# Editing a minibinder against a MarR-type helix-turn-helix protein

The surface covered by this 72-residue minibinder was largely helical: small and greasy side chains interspersed with polar and charged ones, with a few loop residues alongside. It belongs to an HTH MarR-type domain-containing protein from Actinomycetes.

Target sequence: MNAVSRSVDIPPPRRGRRELVEDTGVRLGLHIKSAEQAMMAAKTEALRGFGLTVAQYAAMLSLYYVPEQSSAQLARAAAVTPQTMATVIAKLEQKRLVTRHPSSDHAKVLIASLTTEGEALLLRADKVARRIEQRMAESFTAKERQQLTEMLGRVTSLLRDDLIAE

Starting binder: SELERLLKFFENMLKDHEKVVAGFIEEFGDIAKSDGDSEAMIEIRAQLREKKEFGEFLRDIIDALRYEIANQ

The predicted pose of the binder on its target:
Amino acid sequence: MNAVSRSVDIPPPRRGRRELVEDTGVRLGLHIKSAEQAMMAAKTEALRGFGLTVAQYAAMLSLYYVPEQSSAQLARAAAVTPQTMATVIAKLEQKRLVTRHPSSDHAKVLIASLTTEGEALLLRADKVARRIEQRMAESFTAKERQQLTEMLGRVTSLLRDDLIAE
Amino acid sequence: SELERLLKFFENMLKDHEKVVAGFIEEFGDIAKSDGDSEAMIEIRAQLREKKEFGEFLRDIIDALRYEIANQ
């Protein structure tokens, strides 16, 4: 659809401390960033008691669902770069929460799996992480959750150039 | 007031950001300080630098808001 019903003017940058404050405060990007930072802060605090970072937890959770993944596969699941994920996996292996071995399909590729200790720790940590998700979900009606998910998906699709093809 | 709401918004964001940075330093701080220039080390140092710069940005906005509120 054309943009007639959705014409919105975001002011160009303006000089002045007051203008900076006003314009920064109304932009959607800062609200999205604020929500993401709050979620990350909550997860960081909750996982500290288990000796896990958010990236470590995300990698372990992914390995629980799908064992035997490469660093590249895990990086996509945890929304970090492959270089960062390689570091995360090395630390998890040092803690004996994960093991690595050559892939049967691609002998030059190392794949990771949870150890018994890693699985046990993950399941305990996930109980706390799920409570964060539960609290967020409970602050909305079912309709509101559906709408929020759709609107965030629109932002994601727009910024990944999907709307250029309109 | 609107300025006071914005101040609280950014103060809360900074508080959350500081927790995220602390977690990043716990995970990668030793690697960021190590000798060497592997691809991972370079990437981690860049990420740490970006996080510190965002914290400085938030503090600058908070200072600007406090100034405006005090001189209202």

The binder's first helix ran along the target from Val21, past Leu30 and Gln37, to Val88 and Lys91. Its second helix reached target residues around Gln83 and Arg17. All structures and binding effects described here were computed, not measured. Each variant made one edit to the current lead, initially the starting binder, and was compared with it.

## Phe28→Asn

Phe28, in the binder's first helix, rested against target Thr84, Thr87 and Val88. The asparagine variant was predicted to bind more weakly and was dropped. It could not be placed reliably, so its contacts are uncertain, but a small amide is probably a poor cover for these methyl-bearing side chains.

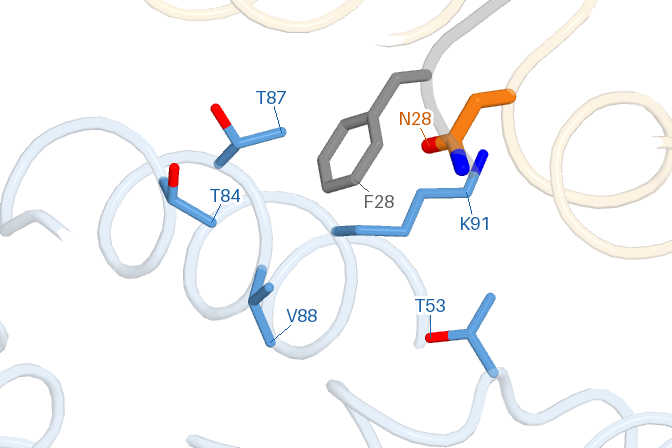
Phe28→Asn near target Thr84, Thr87 and Val88, with the old side chain in gray, the new one in orange and target residues in blue. Here and below, any dashes link polar atoms that lie close in one sampled model; the text follows the consensus of the predictions, so the two can differ.

## His17→Glu

Midway along the first helix, binder His17 formed a hydrogen bond with target Gln37. Glutamate weakened the modelled interaction and was not kept. The binding arrangement was again uncertain, leaving only the suggestion that glutamate cannot stand in for the histidine ring.

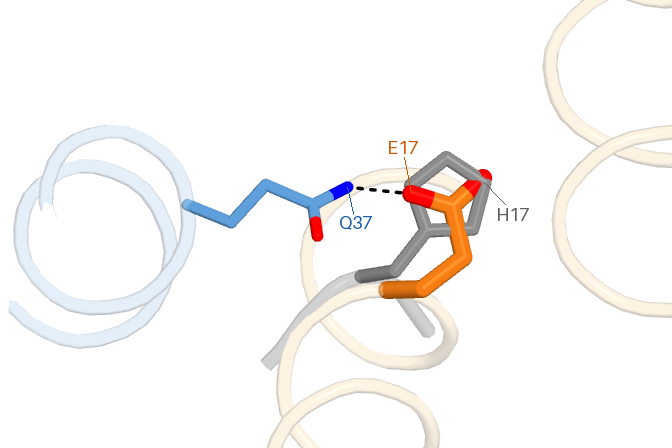
His17→Glu beside target Gln37.

## Phe28→Tyr

This edit added a hydroxyl to the binder ring lying on target Thr84, Thr87 and Val88. The variant was predicted to bind more tightly and became the current lead. Tyrosine touched Thr84 and Val88, while neighboring binder Glu27 gained contact with target Val88 and a salt bridge to Lys91. Binder Met13 also reached target Leu30, although binder Gln47 lost its hydrogen bond to Thr84. The ring may have seated its neighbor better; no hydrogen bond from the hydroxyl appeared.

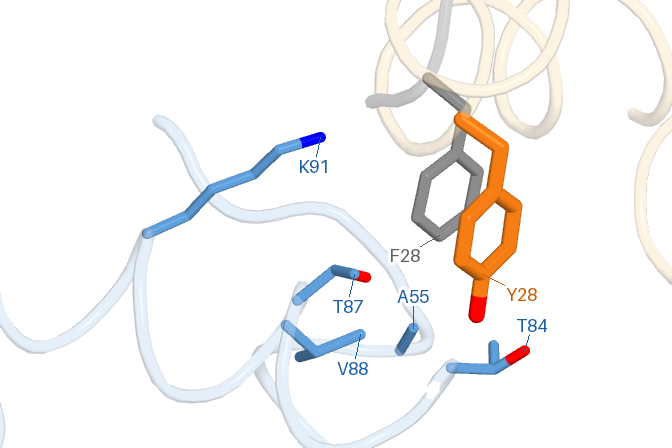
Phe28→Tyr among target Thr84, Thr87, Val88 and Lys91.

## Lys19→Ile

Lys19 of the first helix lay against target Ala41 and Glu45. With isoleucine, the modelled interaction got stronger, and the edit was carried forward. Ile19 kept those contacts and added target Thr44, though binder Glu68 lost its salt bridge to target Arg18. Despite the nearby glutamate, this spot seemed to reward a branched hydrocarbon more than a positive charge.

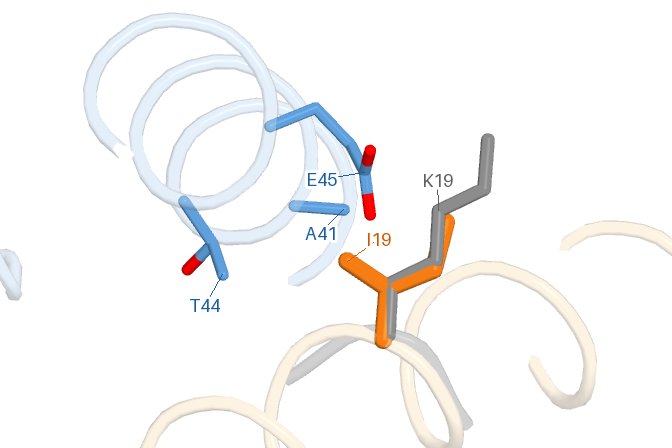
Lys19→Ile beside target Ala41, Thr44 and Glu45.

## Glu43→Ser

In the current lead, Glu43 of the second helix made hydrogen bonds to target Thr81 and Thr84. Predicted binding was weaker with serine, so glutamate stayed. Ser43 made no lasting contact, probably being too short to reach the threonine hydroxyls. The salt bridge from binder Glu68 to target Arg18 returned but did not make up the difference.

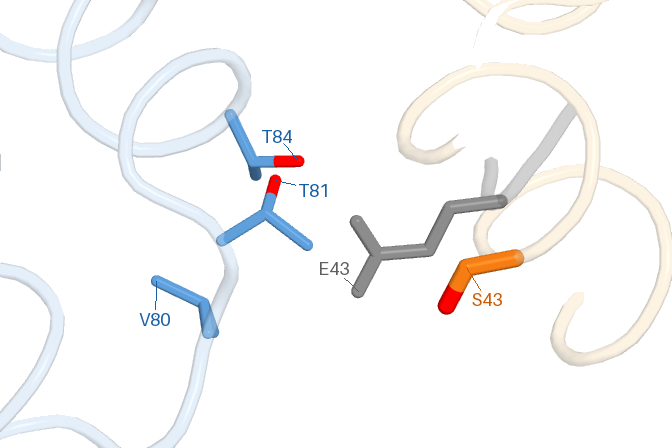
Glu43→Ser near target Thr81 and Thr84.

## Phe10→Lys

Early in the first helix, Phe10 leaned on target Thr24 and Leu30. The lysine variant was predicted to bind much more weakly and was discarded. Lys10 only grazed Thr24, and adjacent binder Phe9 lost target His31. A flexible, charged chain probably could not replace the ring's broad nonpolar face against leucine.

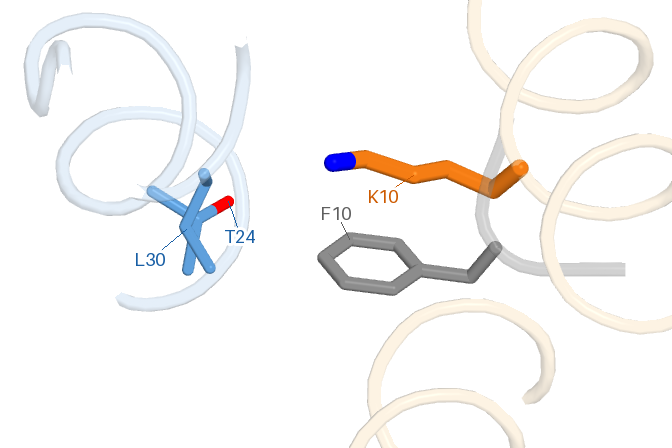
Phe10→Lys beside target Thr24 and Leu30.

## Val20→Ile

Val20, in the first helix, touched target Met40 and Ala41. Isoleucine left the modelled interaction about the same, and valine remained. The larger side chain also reached target Gln37, but binder Phe10 lost target Thr24, so the gain and loss may have offset each other.

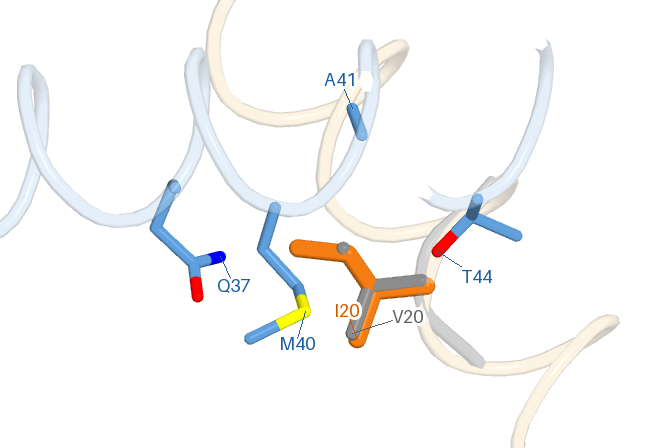
Val20→Ile among target Gln37, Met40 and Ala41.

## Glu27→Asp

Glu27 of the first helix hydrogen-bonded to target Thr53 and Gln56, touched Val88, and held Lys91 through a salt bridge and a backbone hydrogen bond. Shortening it weakened predicted binding, and the edit was set aside. Aspartate kept Thr53 and the backbone bond but lost Gln56, Val88 and the salt bridge. Binder Glu26 also lost its salt bridge to target Arg48. The same charge, one carbon shorter, apparently could not span the site.

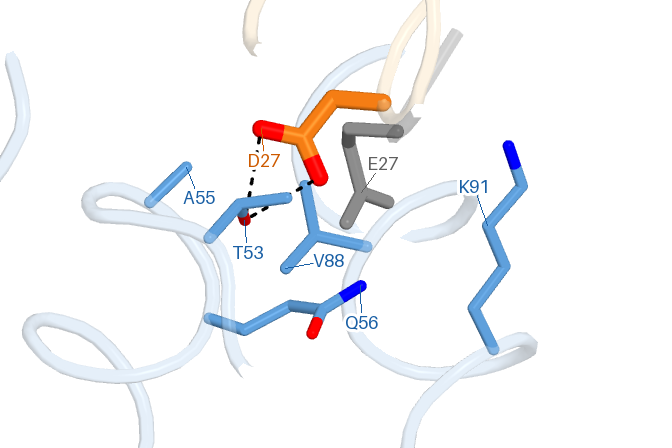
Glu27→Asp among target Thr53, Gln56, Val88 and Lys91.

## Tyr28→Phe

Binder Tyr28, resting on target Thr84 and Val88, was returned to phenylalanine, now with Ile19 present. The modelled interaction became much weaker, so tyrosine stayed. The ring contacted Thr87 and Val88, and binder Glu27 lost Val88 and its salt bridge to Lys91. This mirrored the forward edit, supporting the idea that tyrosine helps position Glu27.

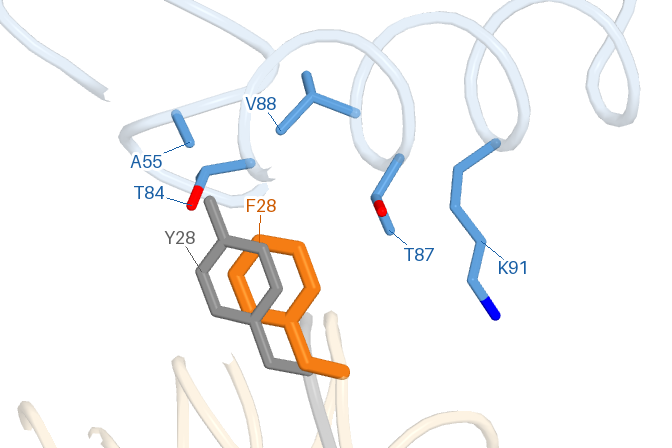
Tyr28→Phe among target Thr84, Thr87, Val88 and Lys91.

## Met13→Phe

In the current lead, Met13 of the first helix touched only target Ser34. The phenylalanine variant was predicted to bind more tightly and took over as the current lead. Its ring spread across target Leu30, Lys33, Ser34 and Gln37, although binder Glu39 lost a hydrogen bond to target Gln83. The ring likely covered more nonpolar surface, including the carbon stems of lysine and glutamine.

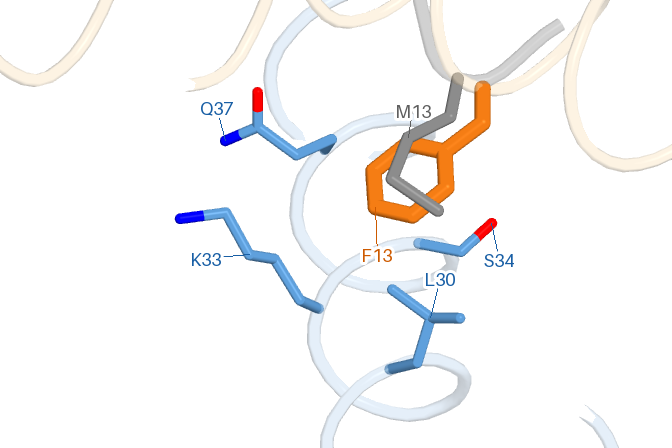
Met13→Phe against target Leu30, Lys33, Ser34 and Gln37.

## Val20→Ile with Phe13 present

Binder Val20, still on target Met40 and Ala41, was again changed to isoleucine. This time the modelled interaction got weaker, and valine was retained. Ile20 reached target Gln37 as before, while binder Leu6 lost target Val21. Crowding is possible, since Phe13 now also touched Gln37, but the contacts do not settle the cause.

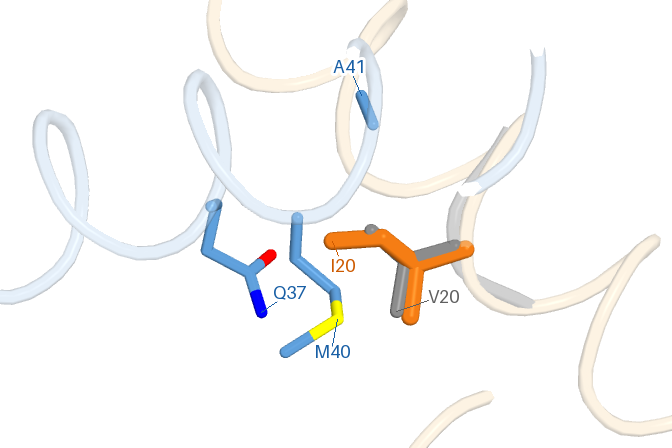
Val20→Ile beside target Gln37, Met40 and Ala41.

## Leu6→Arg

Near the start of the first helix, Leu6 sat against target Val21. Arginine was predicted to bind more tightly, and this variant became the current lead. Arg6 kept that contact and added a hydrogen bond to the Val21 backbone. Binder Ile61 gained target Leu20 and Thr24, and binder Glu68 met target Arg18. Arginine's carbon stem probably did leucine's job while its polar tip secured this end of the interface.

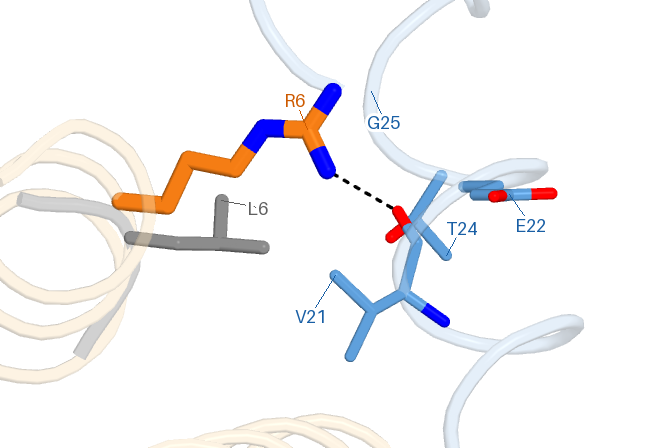
Leu6→Arg near target Val21, Glu22, Thr24 and Gly25.

## Ile61→Thr

Ile61 of the second helix now touched target Leu20 and Thr24. Threonine made little difference to predicted binding and was not adopted. It kept only Thr24, but new hydrogen bonds, including one from binder Arg6 to Thr24, may have compensated.

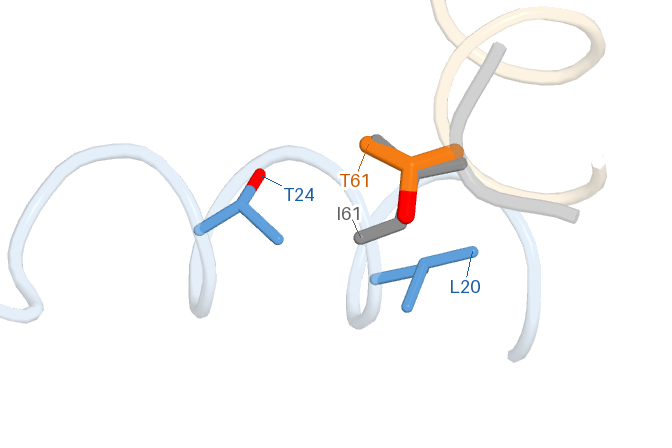
Ile61→Thr beside target Leu20 and Thr24.

## His17→Asn

Binder His17, the hydrogen-bond partner of target Gln37, was replaced with a neutral amide. The modelled interaction weakened, and histidine stayed. Asn17 still bonded to Gln37, so the contacts do not explain the loss. Together with the glutamate result, this suggested that the ring's size or shape matters.

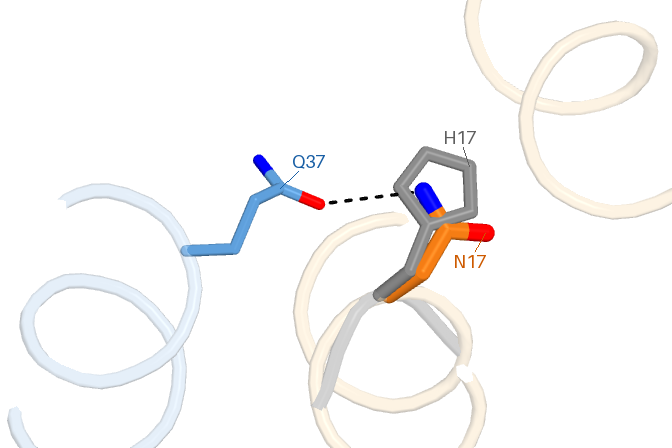
His17→Asn beside target Gln37.

## Glu27→Leu

Here a nonpolar side chain replaced binder Glu27, which linked target Thr53, Gln56, Val88 and Lys91. Predicted binding fell sharply, and the variant was dropped. Leucine merely brushed Val88; binder Glu26 lost its salt bridge to target Arg48, and binder Tyr28 lost Val88. Aspartate had preserved part of the polar network and leucine none, which plausibly explains the larger penalty.

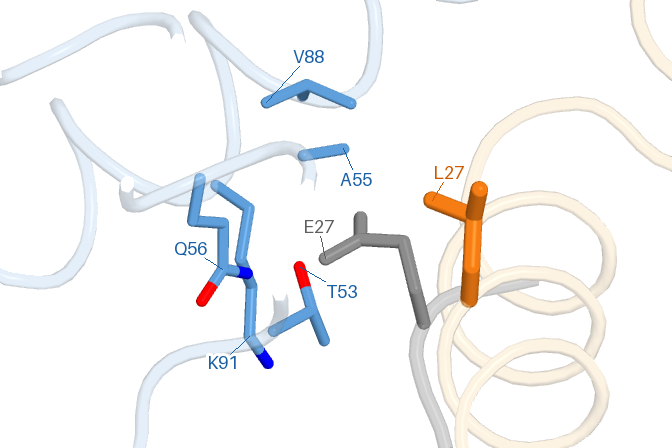
Glu27→Leu among target Thr53, Gln56, Val88 and Lys91.

## Phe13→Met

Binder Phe13, covering target Leu30, Lys33, Ser34 and Gln37, was returned to methionine. The variant was predicted to bind more weakly, so the ring remained. Methionine again touched only Ser34, reinforcing the inference that broad coverage was what helped.

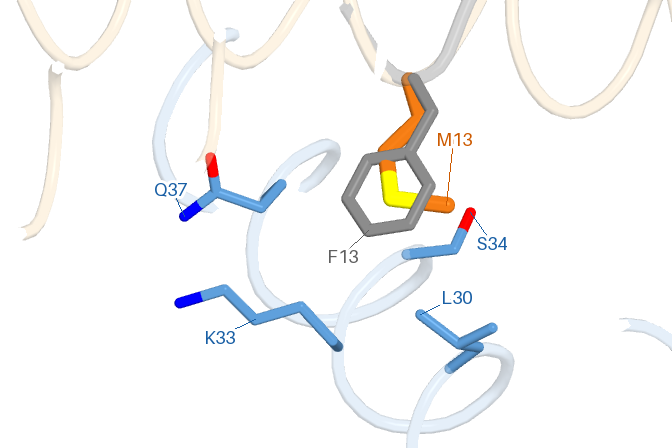
Phe13→Met against target Leu30, Lys33, Ser34 and Gln37.

## Ala40→Leu

Ala40 of the second helix touched target Gln83. With leucine, the modelled interaction was essentially unchanged, and alanine was kept. Leu40 found no further partner, and binder Glu43 lost some contact with target Thr81. The extra bulk seemed to have nothing useful to fill.

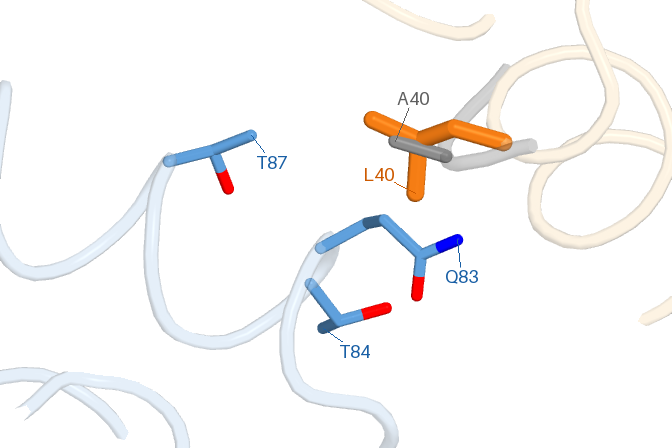
Ala40→Leu near target Gln83, Thr84 and Thr87.

## Phe9→His

Phe9 of the first helix lay on target His31 and Ser34. Predicted binding held roughly steady with histidine, and the current lead stood. His9 only skimmed Ser34, and binder Phe13 lost target Leu30, but binder Phe57 picked up that leucine. This rearrangement may have masked any cost.

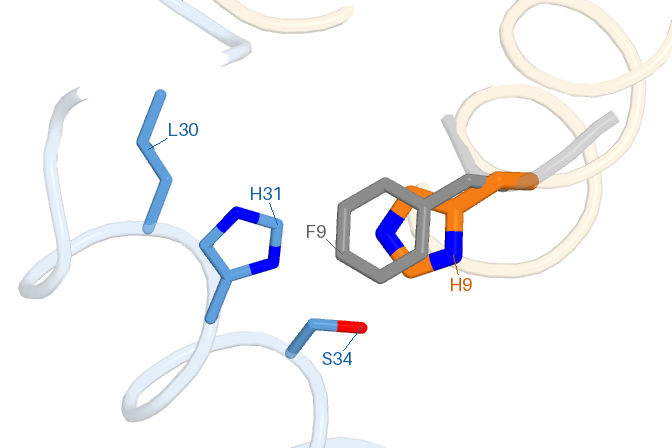
Phe9→His near target Leu30, His31 and Ser34.

## Ile44→Asn

Ile44 of the second helix made only glancing contact with target Thr84. The asparagine variant was predicted to bind about as tightly and was not carried forward. It gained a hydrogen bond to Thr84, while binder Ile31 lost target Thr87. An exposed hydrogen bond often adds little, perhaps as here, because it replaces bonds to water.

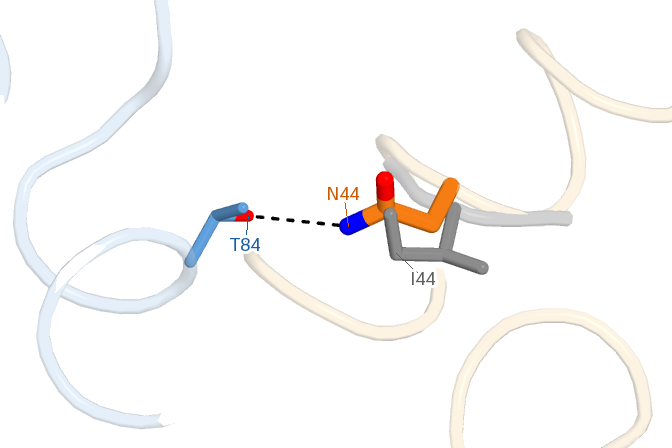
Ile44→Asn beside target Thr84.

## The resulting design

The best design combined Phe28→Tyr, Lys19→Ile, Met13→Phe and Leu6→Arg. It was predicted to bind much more tightly than the starting binder, with a confidently modelled interface.

Final binder: SELERRLKFFENFLKDHEIVVAGFIEEYGDIAKSDGDSEAMIEIRAQLREKKEFGEFLRDIIDALRYEIANQ

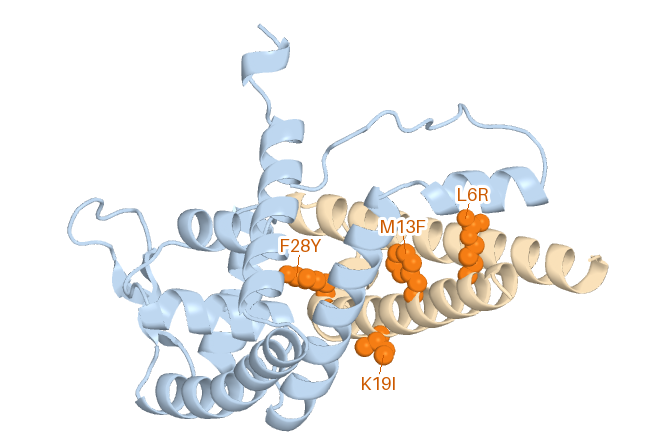
The whole final complex, with the target in pale blue, the binder in pale orange and side chains that differ from the start as orange spheres.

## What this target wants from a binder

The predictions favor an interface carried mainly by the binder's first helix. At one end, they favor phenylalanines at binder positions 10 and 13 over target Leu30 and its neighbors, with Arg6 reaching the backbone of target Val21. In the middle, they favor binder His17 against target Gln37, a compact Val20 on target Met40 and Ala41, and a nonpolar Ile19 over target Ala41, Thr44 and Glu45.

At the other end, they favor a full-length glutamate at binder position 27 to link target Thr53, Gln56 and Lys91, supported by Tyr28 on target Thr84 and Val88. From the second helix, binder Glu43 supplies the reach to target Thr81 and Thr84. Binder positions 9, 40, 44 and 61 each tolerated the one substitution tried.

The predictions argue most strongly against lysine at binder position 10, leucine at 27 and a return to phenylalanine at 28. They also disfavor shortening either key glutamate, replacing His17 with glutamate or asparagine, giving up the rings at 13 or 28, and enlarging Val20 once Phe13 is present.